The binder covered a mostly helical surface of the DUF3572 domain-containing protein from Aureimonas ureilytica, where hydrophobic side chains lie among acidic residues, a short loop and an arginine. All structures and effects on binding described here are computed estimates, plausible but never measured.

Target sequence: MRDRKTRSGKDAETIGIEALSFLASDQDLMQRFLDVTGIEADEVRTLVSHQSFFVGVLDFISAHEPTLMTFCGFAALQPDEVSNARRKLDAGW

Starting antibody Fv: VH: EVQLVQSGAEVKKPGESLRISCKGSGYDFTRYSIEWVRQMPGKGLEWMGDISSSDSKITYSPSFQGHVTISADKSISTAYLQWSSLKASDTAMYYCARIDVQILFALYYWGQGTLVTVSS VL: DIVMTQTPLSLPVTPGEPASISCKSSQSLLHERLRKNVLTWYLQKPGQSPQLLIYWASNRASGVPDRFSGSGSGTDFTLKISRVEAEDVGVYYCQNFGPDTLTFGQGTKLEIK

This is the structural model for those sequences.
Amino acid sequence: MRDRKTRSGKDAETIGIEALSFLASDQDLMQRFLDVTGIEADEVRTLVSHQSFFVGVLDFISAHEPTLMTFCGFAALQPDEVSNARRKLDAGW
Amino acid sequence: EVQLVQSGAEVKKPGESLRISCKGSGYDFTRYSIEWVRQMPGKGLEWMGDISSSDSKITYSPSFQGHVTISADKSISTAYLQWSSLKASDTAMYYCARIDVQILFALYYWGQGTLVTVSS
Amino acid sequence: DIVMTQTPLSLPVTPGEPASISCKSSQSLLHERLRKNVLTWYLQKPGQSPQLLIYWASNRASGVPDRFSGSGSGTDFTLKISRVEAEDVGVYYCQNFGPDTLTFGQGTKLEIK
């Protein structure tokens, strides 16, 4: 089992990008994200230029704890790094 | 299972009208645009344009603007490509395609193609 | 508009030997926020619809053999086949999926000689 106290040091922008990559790695997750948000899949290529889109991605992942924990494994993150990244992206950092 | 099934091959004369179709199944048609791609005999792939299935917004490649009409009927999960007056130069294979939700920036799902032959 | 230029346009290869295809774009394909190159490779086998091979310049699509690899960044990209097999015959296309338009390269026809 991975040591959960090890921090990645990744910045918020990197965490947002990895969260999108995580969704993109699982067809069912990505489809649920698009369904919940009402976003068309081809709008994503425009939306990825905006930080608010990545806030939405992190919110979706964080809304379901098993999904959040799977993402943390995928990206080698602690859960509080995800919430910190979401806060920074939402603040415009 | 995601499928894009296109209407059958067409043989037409110049000046005739034509509408070909692409029916999507195995997914929510309103969540994905349908892309149209032309391949003239012995030539490469050319993007023609797309239609958003949810709001019917259409984007045309500049090379095809005014030459074809793209449309859709979301009640039957079908996109259309239409000519009001065919030319011999419209002879080509026409594909519909859609992105994959996991990849986003690549056309993963392709229809089987519709061969349109326009000759006198 | 972005121009995608492939070389060579025709590529005869002996089975078992490597093959290399170049794709150059008129503008950088690096997406600043994503930090990824938006460059895609397709194979169209004879009589078939195109099929996805590589996305994000270097990621193999599901089911694509590991003898296919993509590399490059910015404006210069390469598709390599480490050992060509008979089933690799067809036309290879690079493509950029931009915000407004999609642009294909001219294609590279790979043939067994």
């Amino acid at each position: 089992m991975r040591d959960r106290k090890t921090r990645s040091g990744k910045d918020a922008e990197t965490i947002g990008i990895e969260a999108l990559s995580f969704l993109a790695s699982d067809q069912d997750l990505m489809q649920r994200f698009l369904d919940v948000t009402g976003i068309e899949a081809d709008e994503v290529r425009t939306l990825v230029s905006h930080q608010s889109f990545f806030v939405g991605v992190l919110d979706f992942i964080s809304a379901h704890e098993p999904t959040l924990m799977t993402f943390c494994g995928f990206a080698a993150l602690q859960p509080d790094e995800v919430s910190n990244a979401r806060r920074k992206l939402d603040a415009g950092w | 299972e995601v499928q894009l099934v296109q209407s059958g091959a067409e043989v037409k004369k110049p000046g005739e009208s034509l509408r070909i179709s692409c029916k999507g199944s195995g997914y929510d048609f309103t969540r994905y645009s349908i892309e149209w791609v032309r391949q003239m005999p012995g030539k490469g792939l050319e993007w023609m344009g797309d239609i958003s299935s949810s709001d019917s917004k259409i984007t045309y490649s500049p090379s095809f603007q005014g030459h074809v009409t793209i449309s859709a009927d979301k009640s039957i999960s079908t996109a259309y490509l239409q000519w009001s007056s065919l030319k011999a130069s419209d002879t080509a294979m026409y594909y519909c395609a859609r992105i994959d939700v996991q990849i986003l920036f690549a056309l993963y799902y392709w229809g089987q193609g519709t061969l349109v032959t326009v000759s006198s | 508009d972005i121009v995608m230029t492939q070389t060579p346009l025709s590529l005869p290869v002996t089975p078992g030997e490597p093959a290399s295809i170049s794709c150059k774009s008129s503008q950088s394909l690096l997406h600043e926020r994503l930090r990824k190159n938006v460059l895609t490779w397709y194979l169209q086998k004879p009589g078939q619809s195109p099929q996805l091979l590589i996305y994000w310049a270097s990621n193999r699509a599901s089911g694509v053999p590991d003898r296919f690899s993509g590399s490059g960044s910015g404006t210069d990209f390469t598709l390599k086949i480490s050992r060509v097999e008979a089933e690799d015959v067809g036309v290879y296309y690079c493509q950029n999926f931009g915000p407004d338009t999609l642009t294909f390269g001219q294609g590279t026809k790979l043939e067994i000689k």

Binder residues carry H: or L: for the heavy or light chain, and target residues have no prefix. Numbering is sequential along each chain.

## Round 1: two sites in CDR-H3

With H:Ile99Tyr and H:Gln102Asn introduced, the predicted affinity rose. H:Ile99 had rested against Ala41 and Asp42, whereas the tyrosine hydrogen-bonded to both backbones and reached Arg45. The shorter H:Asn102 bonded to the backbone of Ala24 instead of Ser25 and traded contact with Gln27 for Met30. Either mutation could have supplied the gain, and both entered the parent sequence, the best design so far.

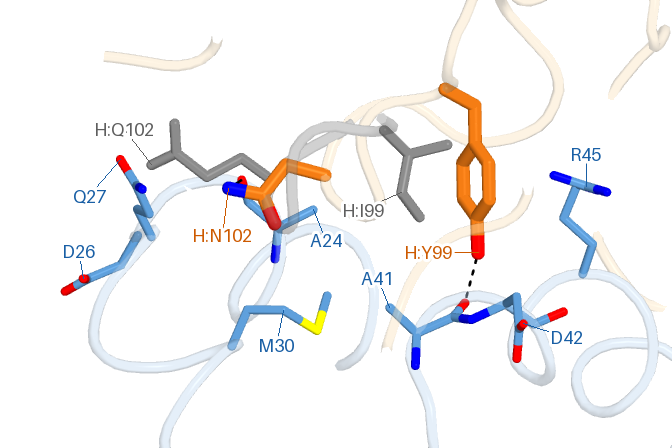
H:Ile99Tyr and H:Gln102Asn near Ala24, Met30, Ala41, Asp42 and Arg45, with old side chains gray, new ones orange and target residues blue. Only one of the repeated predictions is pictured each time, with dashes for its possible hydrogen bonds; only those that persist from model to model count as bonds in the text.

## Round 2: arginines in CDR-H1 and CDR-L1

With H:Arg31Ile and L:Arg35Thr, the modelled hold on the target loosened sharply. H:Arg31 had formed salt bridges with Asp35 and Glu40, and L:Arg35 with Asp11 and Glu13. The variant could not be placed reliably on the target. Losing positive charge at both acidic patches was a likely cause, though the two effects could not be separated.

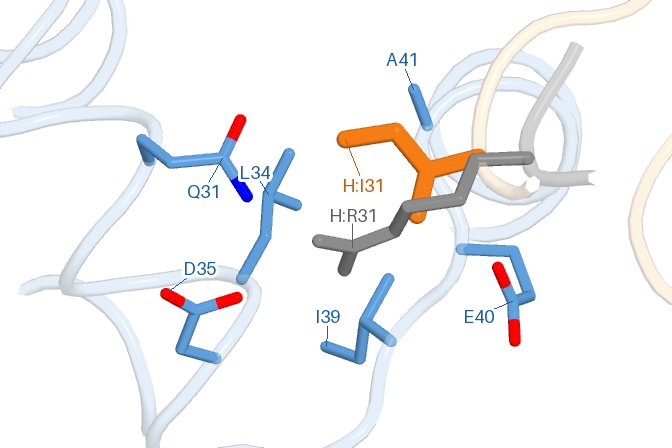
H:Arg31Ile beside Asp35, Ile39, Glu40 and Ala41.

## Round 3: rings in CDR-H1 and CDR-L1

For binding, H:Tyr32His and L:Leu34Tyr were predicted to make the design inferior to the parent sequence. The histidine kept the contact with Ala41. L:Tyr34 stayed against Val48 but exchanged Phe54 for Ile17 and Leu20. A bulky, hydroxyl-bearing ring may have suited this hydrophobic patch less well than leucine, although the histidine could also have been responsible.

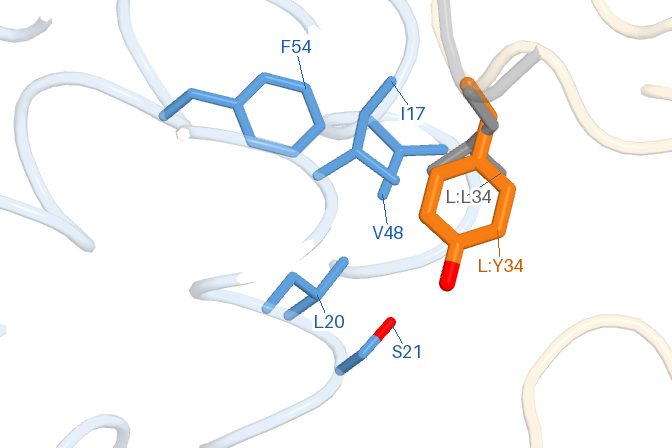
L:Leu34Tyr among Ile17, Leu20, Val48 and Phe54.

## Round 4: CDR-H2 and CDR-H3

According to the prediction, the variant with H:Ser53Thr and H:Tyr99Glu bound better than the parent sequence. H:Glu99 gave up the tyrosine's hydrogen bonds for a salt bridge to Arg45, while H:Thr53, like the serine, only grazed Asp42. Elsewhere, H:Ser33 regained hydrogen bonds to Asp42, and the bridges from H:Glu35 to Arg45 and L:Arg35 to Glu13 disappeared. The new charge pair offered a plausible explanation, though it was not isolated here. Both mutations were kept.

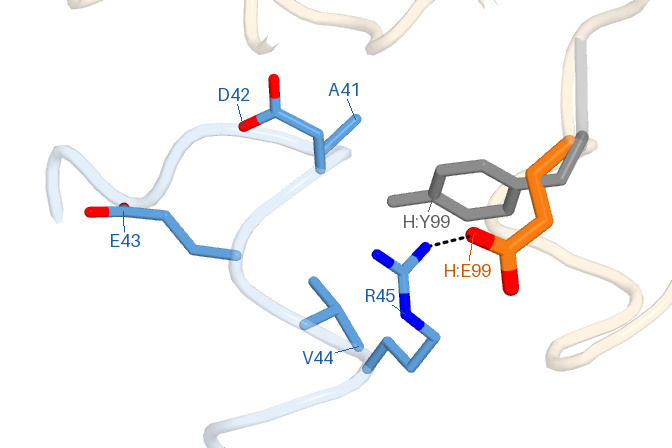
H:Tyr99Glu with Ala41, Asp42 and Arg45.

## Round 5: neighbors in CDR-L1

The variant carrying L:Leu34Phe and L:Arg35Lys was computed to bind less tightly than the parent sequence. The phenylalanine touched Leu20 and Val48 but, like the earlier tyrosine, lost Phe54. The lysine remained against Ile17 and paired with Glu13 instead of Asp11, without arginine's hydrogen bond to Thr14. Preserving hydrophobicity and charge was apparently not enough for this pair.

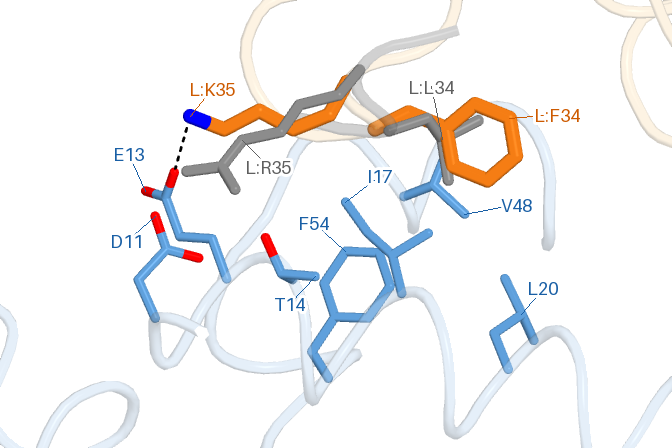
L:Leu34Phe and L:Arg35Lys near Asp11, Glu13, Thr14, Leu20, Val48 and Phe54.

## Round 6: CDR-L3

With L:Phe97Met introduced, the predicted affinity fell. Both side chains lay against Arg45, and the variant even gained salt bridges elsewhere, so the contacts alone did not explain the loss. Possibly a flat, rigid ring supported the arginine better than flexible methionine could.

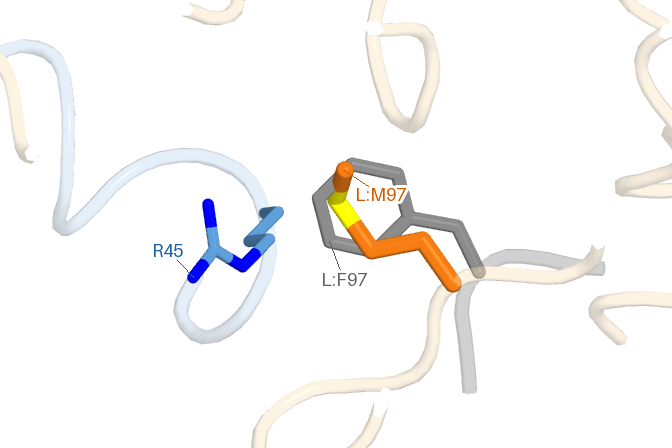
L:Phe97Met next to Arg45.

## Round 7: two heavy-chain charges

With H:Arg31Asn and H:Glu99Ala, the binder's computed hold became far looser. No dependable binding geometry emerged. Neutral side chains could not reproduce the salt bridges from H:Arg31 to Asp35 and Glu40, or from H:Glu99 to Arg45, and either loss may have been serious.

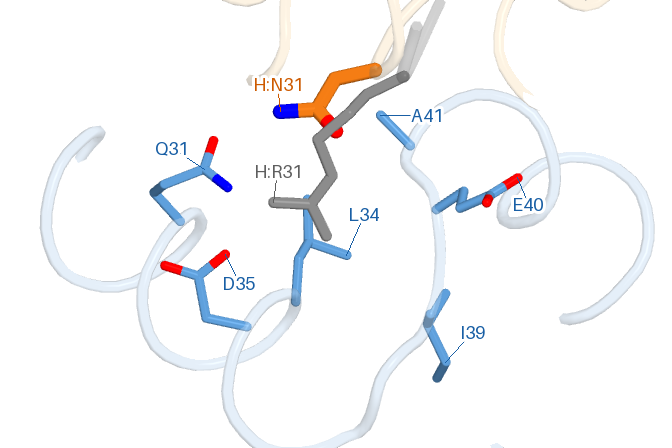
H:Arg31Asn facing Leu34, Asp35, Ile39 and Glu40.

## Round 8: CDR-H1 and CDR-H2

In predicted binding, H:Tyr32His and H:Ser52Ile left the design on par with the parent sequence. H:His32 still touched Ala41 and added a hydrogen bond from its backbone to Asp42. H:Ile52 rested on Asp42 where the serine had hydrogen-bonded. H:Ser33 also lost its bonds to Asp42, while H:Glu35 and H:Asp50 gained bridges to Arg45. These changes may have cancelled out, and neither mutation was retained.

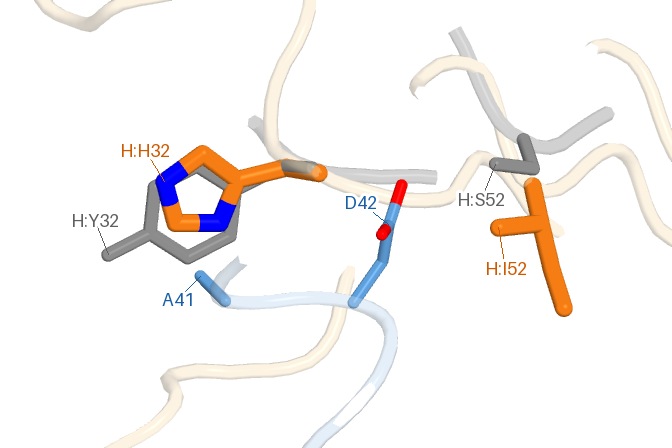
H:Tyr32His and H:Ser52Ile alongside Ala41 and Asp42.

## Round 9: an isomer in CDR-H3

The prediction had the H:Leu104Ile variant binding better than the parent sequence. Isoleucine kept the contacts with Val44 and Val48 and added Arg45, which also gained a salt bridge from H:Asp50. That bridge had appeared in rounds 6 and 8 without a net benefit, so a closer fit of the β-branched side chain against the helix seemed the likelier reason. The mutation was carried forward.

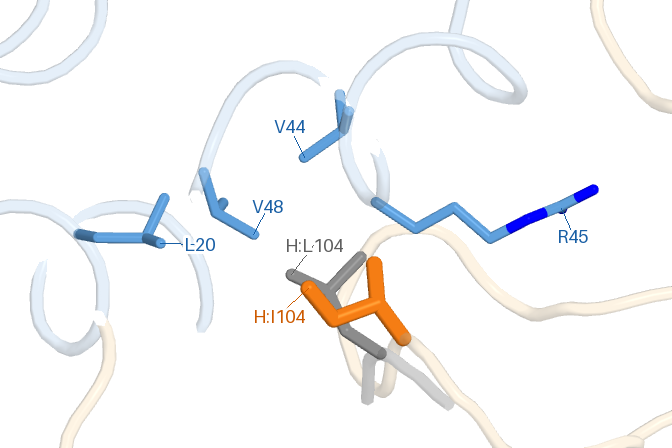
H:Leu104Ile with Leu20, Val44, Arg45 and Val48.

## Round 10: an amide in CDR-L1

The L:Arg33Gln variant was predicted to bind less tightly than the parent sequence. Arginine had lain along Ser49, Gln51 and Phe54 and hydrogen-bonded to Gln51, whereas glutamine touched only Ser49. Since the arginine made no salt bridge in the parent sequence, its value probably lay partly in its reach.

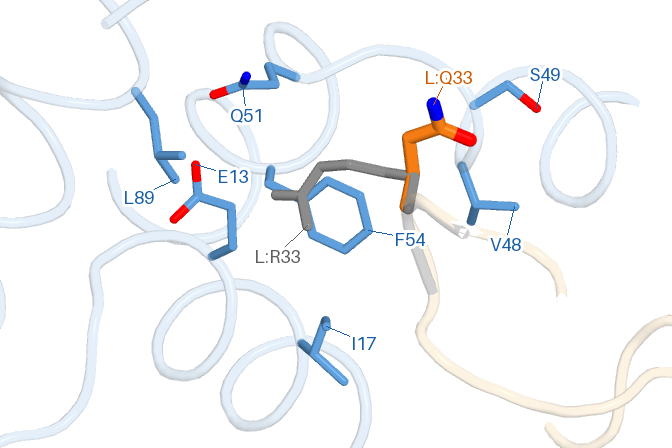
L:Arg33Gln near Ser49, Gln51 and Phe54.

## Round 11: hydroxyls in CDR-H1 and CDR-L1

With H:Ser33Thr and L:Arg35Ser introduced, the computed affinity fell steeply. H:Thr33 reproduced the serine's contacts with Asp42. L:Ser35, however, made no lasting contact, giving up the salt bridge to Asp11, the hydrogen bond to Thr14 and the packing against Ile17. This suggested a cost in the light chain, although neither mutation was tested alone.

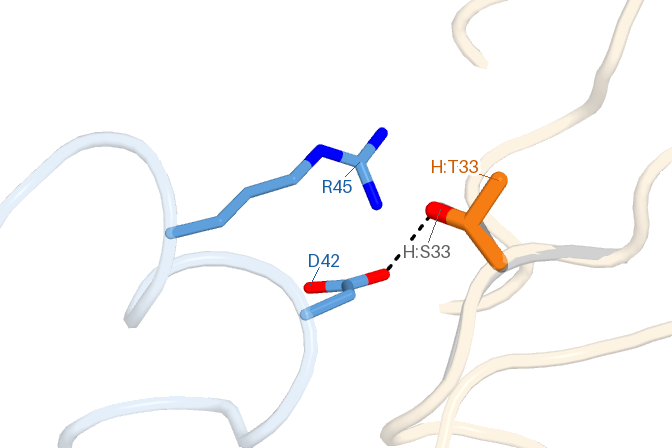
H:Ser33Thr beside Asp42 and Arg45.

## Round 12: CDR-H3 and CDR-L1

With H:Asn102Leu and L:Arg33Lys, the predicted grip on the target weakened greatly. H:Asn102 had sat against Ala24, and L:Arg33 against Ser49, Gln51 and Phe54. Leucine removed a polar amide, and lysine kept the charge without the broad guanidinium group. The modelled complex was too uncertain to show which mattered.

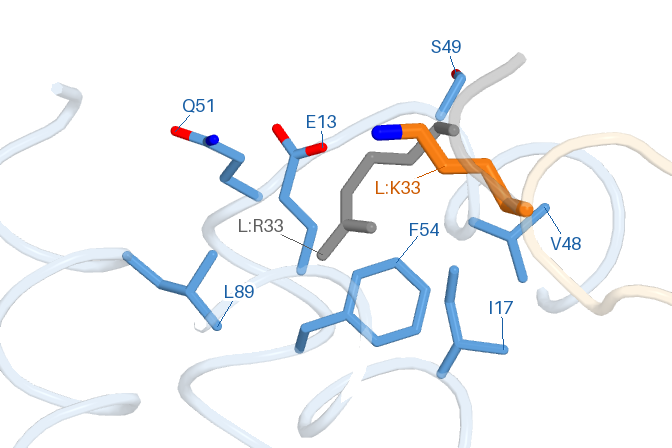
L:Arg33Lys with Ser49, Gln51 and Phe54.

## Round 13: CDR-H2 and a charge in CDR-H3

H:Ser54Thr and H:Glu99Arg made the design far inferior to the parent sequence in expected binding. H:Ser54 had touched Glu40, and H:Glu99 had paired with Arg45. Repulsion between the new arginine and Arg45 would be a natural explanation, but the variant had no trustworthy placement, and a contribution from the threonine could not be excluded.

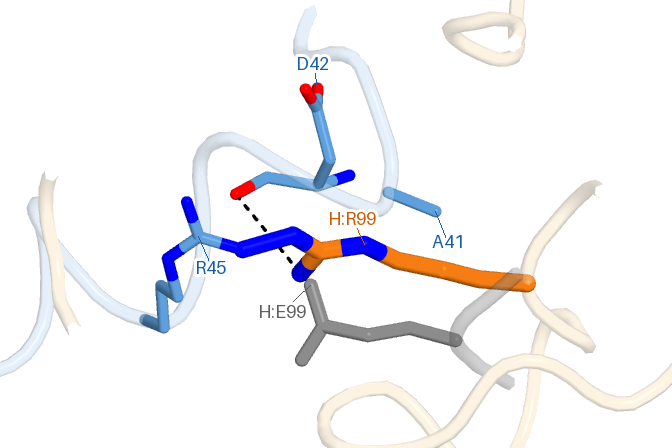
H:Glu99Arg near Ala41, Asp42 and Arg45.

## Round 14: a leucine in CDR-H2

According to the prediction, the H:Thr53Leu variant bound better than the parent sequence. Threonine had only brushed Asp42, but the backbone of H:Leu53 hydrogen-bonded to it, as did the backbone and side chain of H:Ser54, while H:Ser33 lost its bonds there. The leucine may therefore have acted indirectly, by settling the loop around the carboxylate. It joined the parent sequence.

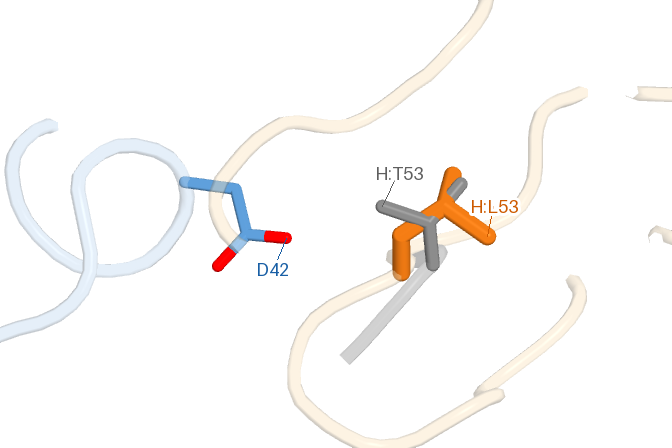
H:Thr53Leu next to Asp42.

## Round 15: a reversion in CDR-H3

The H:Glu99Ile variant was computed to bind far less tightly than the parent sequence. The restored isoleucine scarcely reached Ala41 and lost the glutamate's packing and salt bridge with Arg45. H:Asp50 and H:Ile104 lost contact with Arg45 too. This single mutation isolated the value of the glutamate, which probably helped organize the contacts around that arginine.

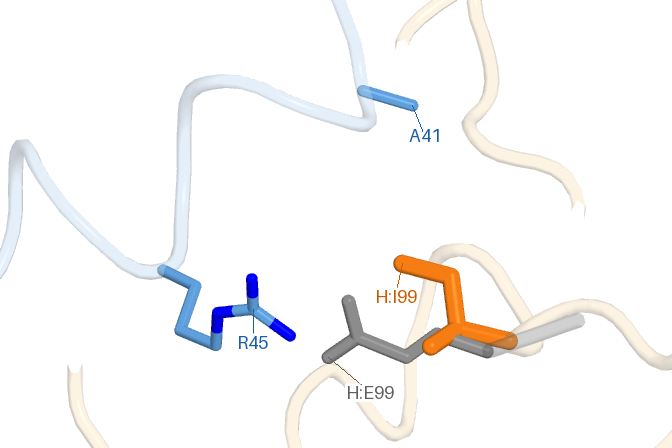
H:Glu99Ile with Ala41 and Arg45.

## The final design and what the target wants

The best design was that of round 14, carrying H:Ser53Leu, H:Ile99Glu, H:Gln102Asn and H:Leu104Ile relative to the start. It was predicted to bind far better than the starting Fv, with a confidently modelled interface.

Final sequence: VH: EVQLVQSGAEVKKPGESLRISCKGSGYDFTRYSIEWVRQMPGKGLEWMGDISLSDSKITYSPSFQGHVTISADKSISTAYLQWSSLKASDTAMYYCAREDVNIIFALYYWGQGTLVTVSS VL: DIVMTQTPLSLPVTPGEPASISCKSSQSLLHERLRKNVLTWYLQKPGQSPQLLIYWASNRASGVPDRFSGSGSGTDFTLKISRVEAEDVGVYYCQNFGPDTLTFGQGTKLEIK

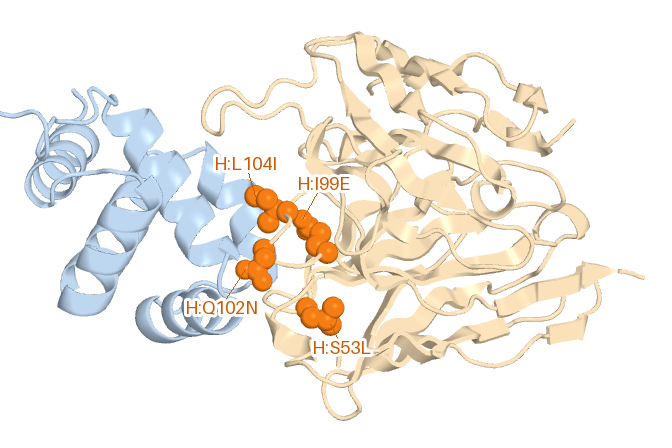
The final complex, with the target pale blue, the binder pale orange and side chains that differ from the start as orange spheres.

The predictions favor a binder that surrounds Arg45, with glutamate at H:99 supported by H:Glu35 and H:Asp50, isoleucine at H:104 and phenylalanine at L:97. They also favor hydrogen bonds from CDR-H2 to Asp42, as seen with leucine at H:53. Farther out, long arginines appear to suit the surface: H:Arg31 at Asp35 and Glu40, L:Arg35 at Asp11 and Thr14, and L:Arg33 along Gln51 and Phe54, with L:Leu34 covering Val48 and Phe54.

They argue against removing the acid at H:99, replacing the ring at L:97 with methionine, shortening those arginines or putting an aromatic residue at L:34. The advice on H:31, L:34 and L:35 is less certain, because those positions changed only alongside other mutations.